# Mutating a minibinder against a BLUF domain-containing protein

The target was a BLUF domain-containing protein from Pseudomonadota.

Target sequence: MLRLIYTSVQVPGFDRLAFEQLCEQASQNNRNLGIEGLLLCNGMEFMQCLEGPREAVSSVYKKIVKDPRHSDIRLLVSETTEEPMFEKWSMVGLGTRPQSALSGESIAYTLLDHRVYRPWKSLGLGAADLIYEYAKVKAELEKAGEMSLLSKVFEVYQP

Starting binder sequence: MSKKEKLKDLKELLKYFNEKLDEFAEKYGDKDSEGYKELYENYMVMLYIFAKKSGVTVQELIDFLNN

Co-folded model of the target and the binder:
Amino acid sequence: MLRLIYTSVQVPGFDRLAFEQLCEQASQNNRNLGIEGLLLCNGMEFMQCLEGPREAVSSVYKKIVKDPRHSDIRLLVSETTEEPMFEKWSMVGLGTRPQSALSGESIAYTLLDHRVYRPWKSLGLGAADLIYEYAKVKAELEKAGEMSLLSKVFEVYQP
Amino acid sequence: MSKKEKLKDLKELLKYFNEKLDEFAEKYGDKDSEGYKELYENYMVMLYIFAKKSGVTVQELIDFLNN
């Protein structure tokens, strides 16, 4: 099957309600096509991973490229795989900042920064693994209440 | 790779995240902005993922940083 990862820039005025509707539409359509993956949104940019039957993924990607809700689409990963990473669509909000100029500070750029990605690759993990783990762990941290202990790591670290 | 080396790598990643947070605060405003808080949360999640995949607990990292 085919796996794609891309980034793109949101149009102005794209908010949390629009993101939730997009994820619902994608989830319904992708179930019918045998496509799985996830969509990340940071208020300025999208990052999406799609995996499924090659022709189905290719067809959906062609529609994504033409979607007027974003621009500056960049394909980061295109690979054939026999090992699926996702069981259903997941939505992960990275933050919604309607007029943010934070594109250089986005989680998508952080996830793909060589100072983050290179050590991650040294653990035997790829870009899709990092995206999947980010989405999964964020949901788990919100449920488990471990954010306060984790924030202590940043407080203890003082140069 | 030893756990001590993994802890050192996590400390370097934490250093990188703090540098980016400081750059954000200097460029766009103070540490109370929504943008700063979102970036901080994202870095917490990423640090946790690296610790988890390295077999290091958050408490072990805290203990290492206090020594």

All structures and binding effects described here were computed, not measured.

## Helix 2 and its neighbors

The first step, V45D/Q59W, appeared to impair predicted binding. It put a charge on binder helix 2 and a bulky ring on helix 3. Neither the starting design nor the variant could be placed reliably on the target, so there were no contacts to explain the loss.

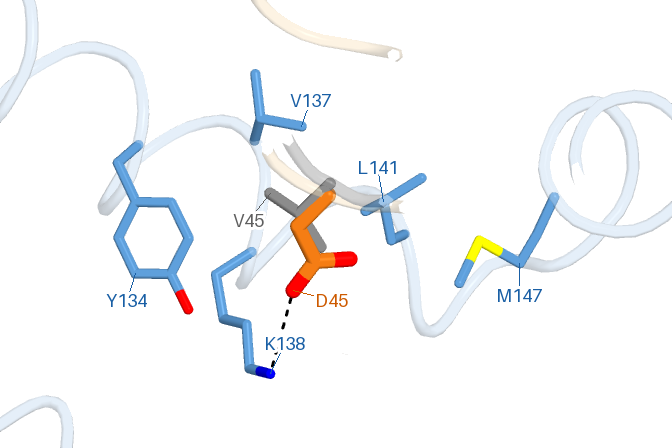
V45D near target Y134, V137 and K138, with the old side chain gray, the new one orange and target residues blue. In every panel, a dashed line is a polar contact in that particular model; the description keeps to bonds found in a majority of the models.

According to the prediction, Y16W/V45W bound worse than the incumbent, which was still the starting design. With tryptophans on helices 1 and 2 the placement remained uncertain, and neither could be blamed individually.

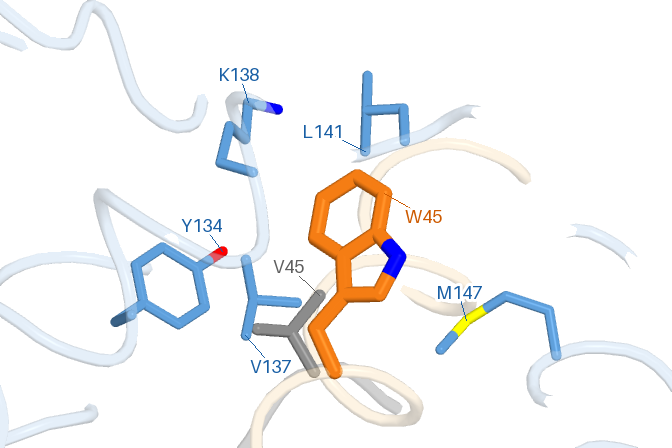
V45W with target Y134, V137, K138 and L141.

K53R was a probable wash in the calculation. It preserved a positive charge on helix 2, left the binding mode unresolved, and was not kept.

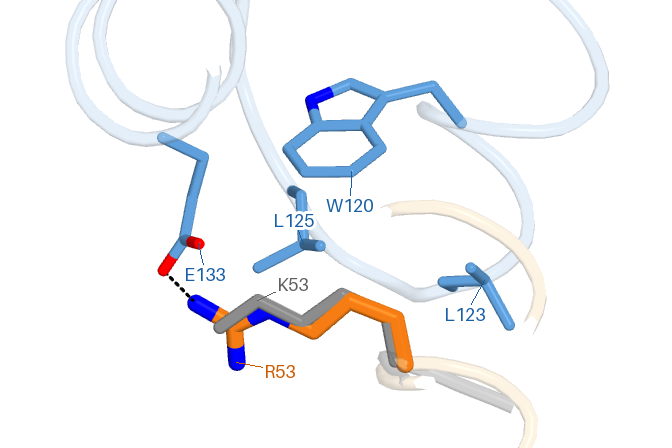
K53R with target W120, L123 and E133.

With F50R, the modelled interaction gained strength over the incumbent. The binder now took up a defined position, with R50 on helix 2 hydrogen bonding to the backbone of target R115. Arginine has reach and hydrogen-bond donors that phenylalanine lacks, which plausibly fixed the helix in place. F50R was carried forward.

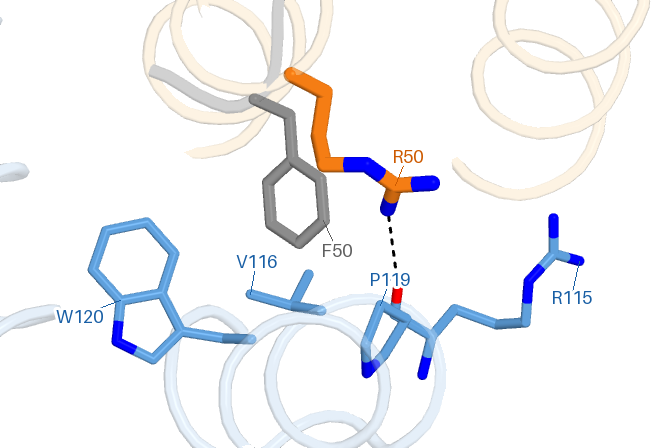
F50R with target R115, V116, P119 and W120.

## The target's C-terminal end and the stretch around R115

The L65F variant seemed, by computation, to bind about as strongly as the incumbent. On helix 3, leucine had rested against target V156, whereas phenylalanine met V153. Binder V45 picked up target M147, but binder L47 and L61 lost target V153, and binder N18 lost target Y157. The larger ring apparently just redistributed the packing, and leucine stayed.

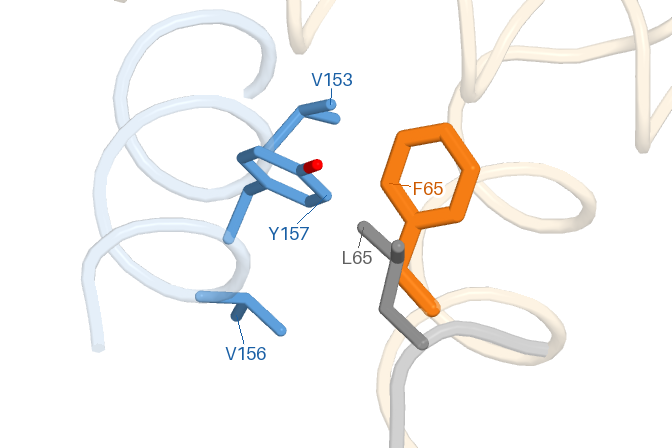
L65F with target V153, V156 and Y157.

K15S/M46Q/K53R appeared to improve predicted binding. Serine 15 kept the lysine's packing against target Y157 and added a hydrogen bond to it. Methionine 46 had lain against target T110, L111 and V116; glutamine bonded to the T110 backbone and packed against V116 and Y134. Position 53 touched target W120 either way. Elsewhere, target Y157 exchanged binder N18 for L65, and binder L47 lost target V153. The new hydrogen bonds offered a plausible explanation, although no single mutation could be credited. All three were carried forward.

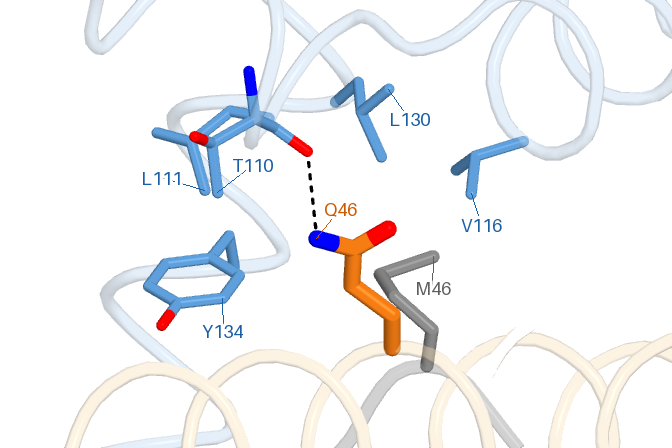
M46Q with target T110, L111, V116 and Y134.

The prediction had R50L binding far worse than the incumbent. Arginine had bonded to the backbone of target R115 and lain against P119, and with leucine the binder no longer docked convincingly. Phenylalanine had shown the same problem, suggesting that this site needed arginine's polar tip and that hydrophobic bulk was no substitute.

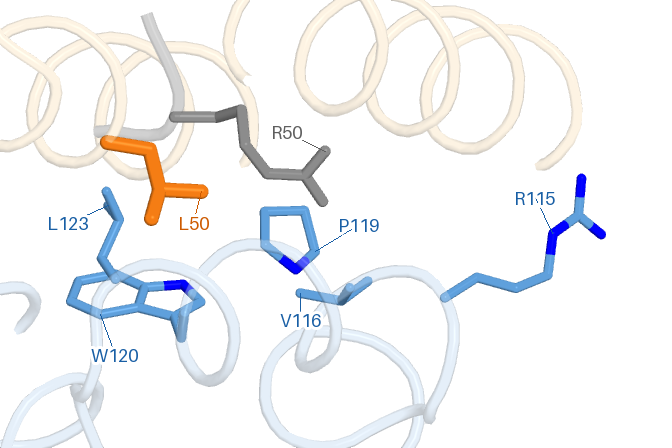
R50L with target R115, P119 and W120.

L47V was computed to be a probable impairment. Both side chains reached target F154 from helix 2. Binder Y28 and L39 gained contacts with target L102 and T110, respectively, while binder I62 lost target L149. The shorter, beta-branched valine may have fitted the ring less snugly or suited the helix less well.

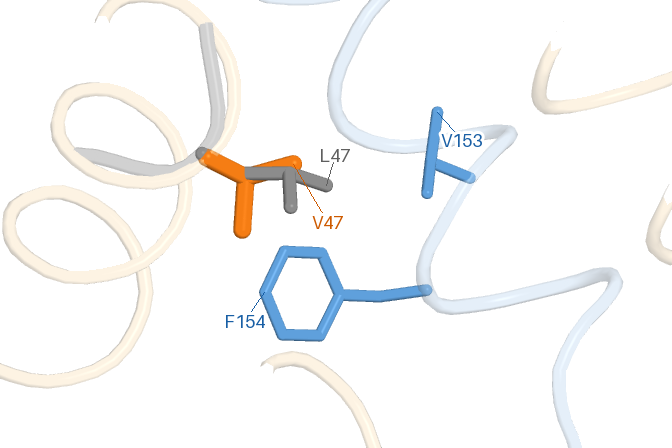
L47V with target V153 and F154.

With N18Q, the predicted interaction lost strength against the incumbent. Asparagine on helix 1 had only grazed target F154 and Y157. The longer glutamine packed against Y157, but binder Y43 lost its contact with target F154, which may have been the more valuable of the two.

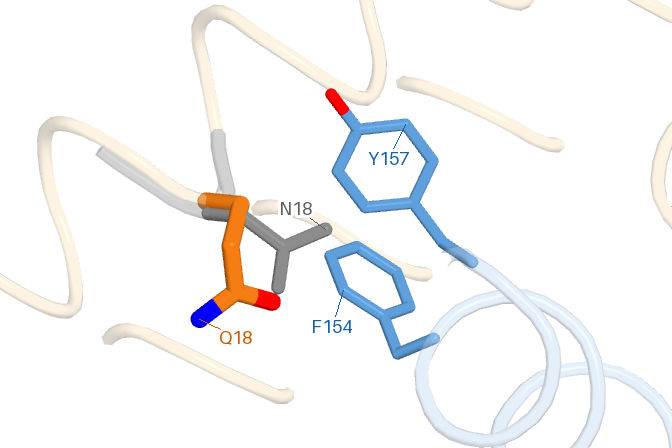
N18Q with target F154 and Y157.

## The margins of helix 1 and the face of helix 2

It seemed from the model that Y28D bound less strongly than the incumbent. Neither residue made a steady contact with the target, so the interface did not explain the result. One possibility was that aspartate, a poor helix former, unsettled helix 1.

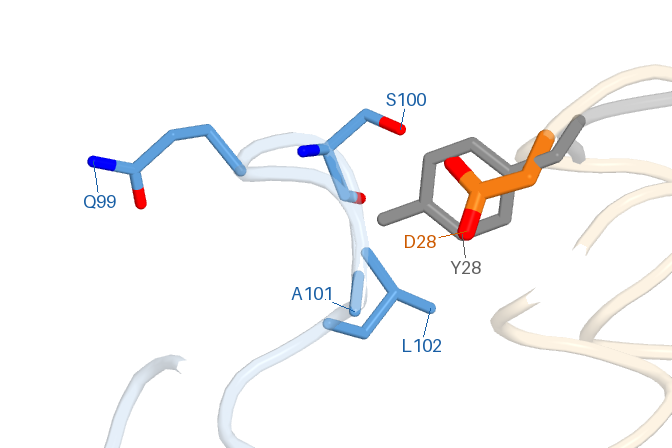
Y28D with target Q99, S100, A101 and L102.

Y40V/V45E appeared to impair predicted binding severely. Binder Y40 had bonded to the backbone of target S151 and packed against S151 and F154, while binder V45 had sat against target Y134, V137 and K138. The variant had no dependable placement. Valine could not supply the tyrosine's hydroxyl, and glutamate probably suited the largely nonpolar site poorly. Aspartate, tryptophan and glutamate at 45 had now all featured in losing variants, though always alongside another mutation.

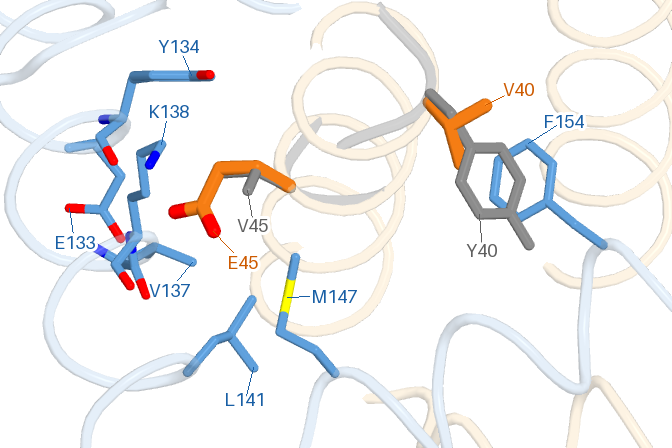
Y40V/V45E laid onto the earlier design's pose, with target Y134, V137, K138 and F154.

According to the prediction, E12Y bound far worse than the incumbent. The glutamate had merely brushed target R115, yet with tyrosine the binding mode became uncertain. A longer-range attraction to that arginine may have mattered, but so slight a contact did not account for so large a loss.

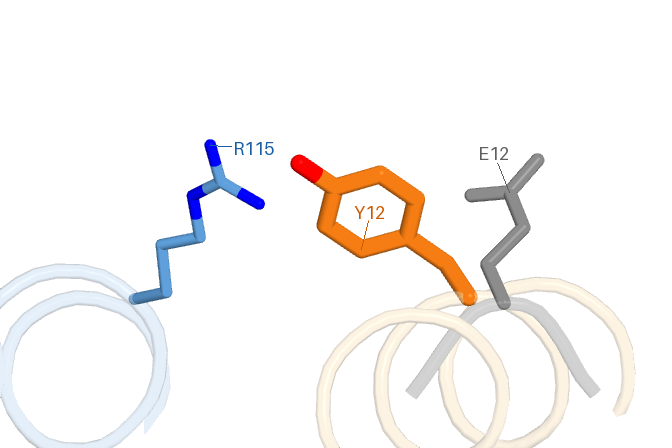
E12Y beside target R115.

Y16A/E38Q/Q46E came out of the calculation as a probable impairment, and a large one. Binder Y16 had hydrogen bonded to target D113 and packed against D113 and R115, binder Q46 had bonded to the target T110 backbone, and binder E38 had no regular partner. The variant could not be positioned with confidence. Removing the ring or putting an acid beside target V116 could each have been costly, but the step did not separate the mutations.

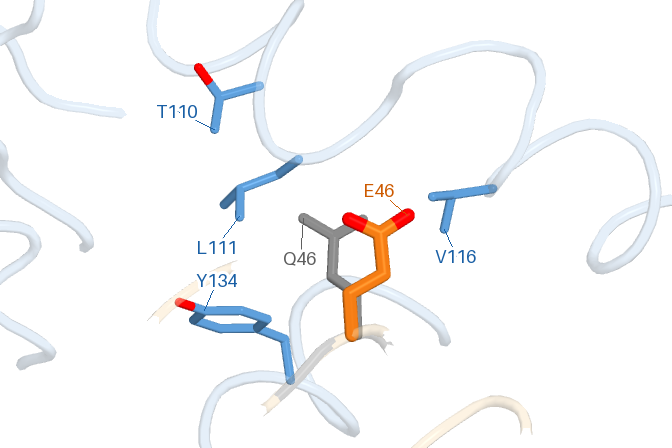
Q46E laid onto the earlier design's pose, with target T110, V116 and Y134.

The modelled interaction of K20H lost strength against the incumbent. Lysine had made no lasting contact, whereas histidine packed against target R16, and the binder shifted. Binder E23 formed a salt bridge with target R16, and binder E38 a hydrogen bond with target S90. Binder Y16, however, left target D113 and R115 for R97, giving up its hydrogen bond. The new contacts apparently did not repay that loss.

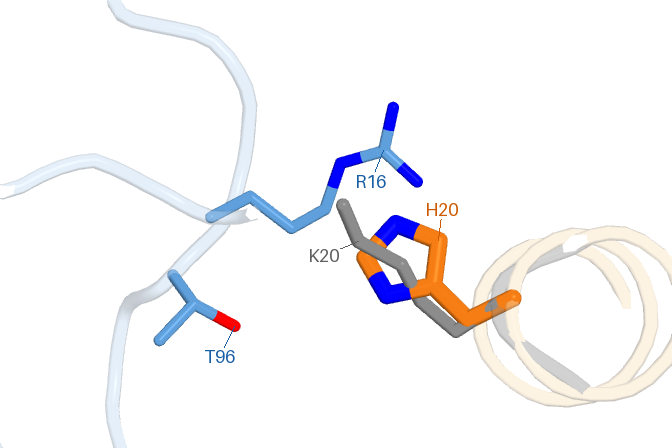
K20H with target R16 and T96, the old binder laid onto the new pose.

## The surface around target Y134

E12A/L14V/Q46I seemed, in the prediction, to bind less strongly than the incumbent. Alanine 12 still only skimmed target R115, and valine 14 kept the leucine's partners, target V153, F154 and Y157. Isoleucine 46 packed against target T110, V116 and Y134 but could not make the glutamine's hydrogen bond. Binder L47 and L65 both gained target V153. The missing bond or the smaller side chains at 12 and 14 might have been responsible.

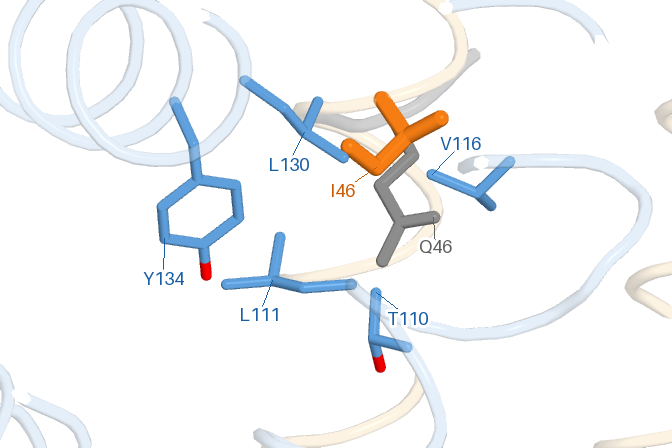
Q46I with target T110, V116 and Y134.

Q46R appeared to impair computed binding greatly. Glutamine had fitted against target T110, V116 and Y134, and with arginine no reliable complex emerged. Designs carrying methionine, glutamine or isoleucine here had docked, while those carrying arginine or glutamate had not. That suggested a preference for a neutral residue of moderate size, although only arginine was tested alone.

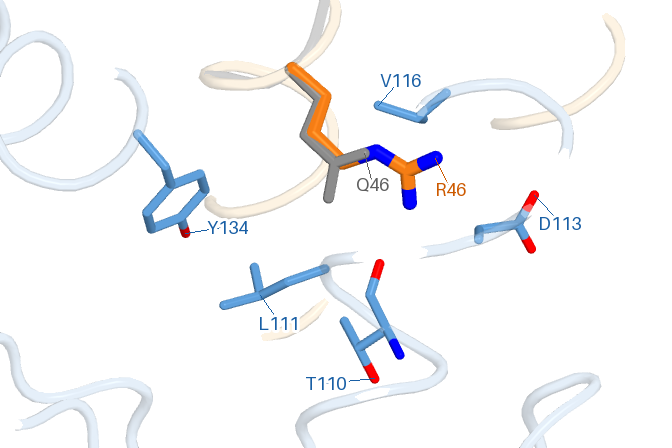
Q46R laid onto the earlier design's pose, with target T110, D113, V116 and Y134.

N42Y was a probable improvement in the model. Asparagine had touched target T110 and Y134 and hydrogen bonded to the latter. Tyrosine still packed against Y134 and also reached target L40, V92, L94 and L112. Binder L13 and Y28 gained target R115 and R16, respectively, and binder E38 formed a salt bridge with target K88.

In exchange, binder Y40 lost its packing against target S151, and binder Q46 lost both target Y134 and its bond to the T110 backbone. Covering the hydrophobic patch on and beside the target's strands presumably outweighed the surrendered hydrogen bonds. N42Y was carried forward.

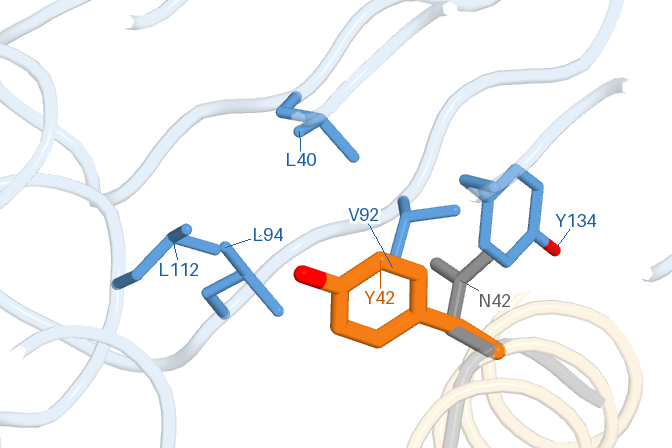
N42Y with target L40, V92, L94, L112 and Y134, the old binder laid onto the new pose.

## The target helices from V137 to V156

According to the prediction, Y48A bound about as well as the incumbent. Tyrosine had rested on target V137, L141 and L150, which alanine scarcely reached. Binder Y16 gained target H114, and the salt bridge from binder E38 to target K88 disappeared. Despite its contacts, the ring apparently contributed little overall. The incumbent kept Y48.

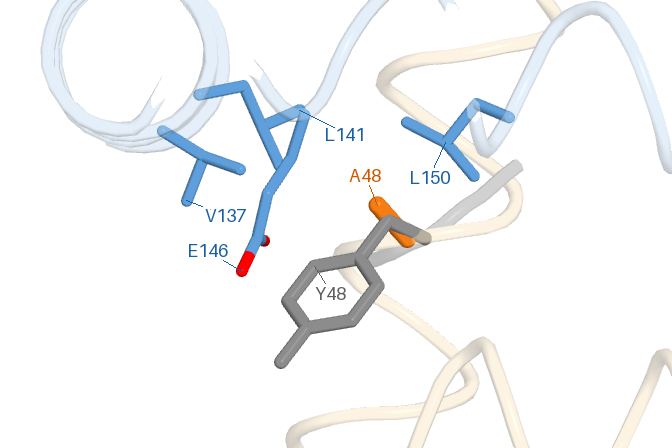
Y48A with target V137, L141, E146 and L150.

With E34K/I62L, the predicted interaction gained strength over the incumbent. Glutamate 34 had no consistent partner, and lysine only just reached target S27. On helix 3, isoleucine had packed against target L149 and V153, whereas leucine lay against K152, V153 and V156. A better fit along that target helix was a reasonable inference, but the charge reversal could also have contributed. Both mutations were kept.

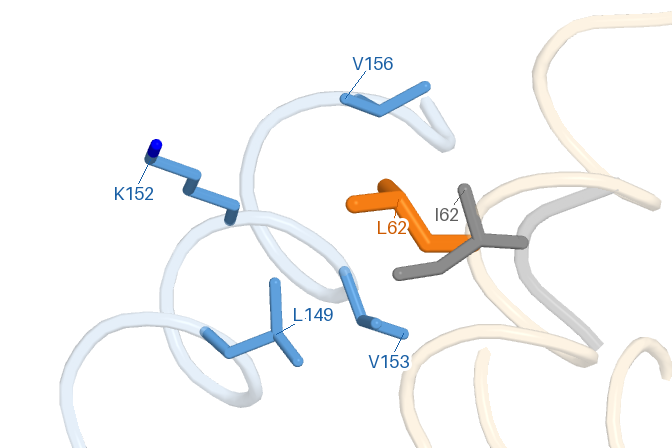
I62L with target L149, K152, V153 and V156.

## The whole interface

The best design carried K15S/E34K/N42Y/M46Q/F50R/K53R/I62L. It was predicted to bind far better than the start, with a well-defined interface.

Final binder sequence: MSKKEKLKDLKELLSYFNEKLDEFAEKYGDKDSKGYKELYEYYMVQLYIRAKRSGVTVQELLDFLNN

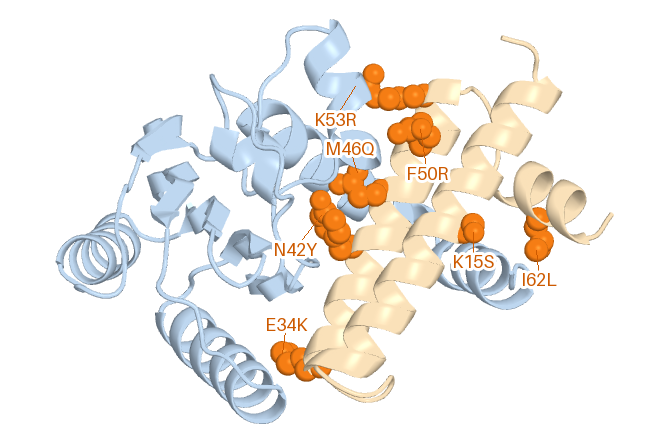
The final complex, with the target pale blue, the binder pale orange and the side chains that differ from the start as orange spheres.

The predictions favored a binder anchored through helix 2. The clearest evidence, from single mutations, was for arginine at 50, bonding to the backbone of target R115, and tyrosine at 42, covering target L40, V92 and L94. Leucine was preferred to valine at 47, against target F154. Less directly, the results pointed to a neutral, medium-sized residue at 46, a compact hydrophobic one at 45, and tyrosines at 16 and 40 to hydrogen bond with target D113 and S151.

The target's V153, F154, V156 and Y157 were met mostly by nonpolar side chains from all three binder helices, including L14, F17, M44, L61 and L62. A larger residue at binder position 65 or a smaller one at 48 made little predicted difference.

The predictions disfavored leucine or phenylalanine at 50, arginine at 46, and new contacts that came at the expense of existing aromatic ones, as with N18Q and K20H. They also went against E12Y and Y28D, so binder positions with little or no target contact were not necessarily free to vary.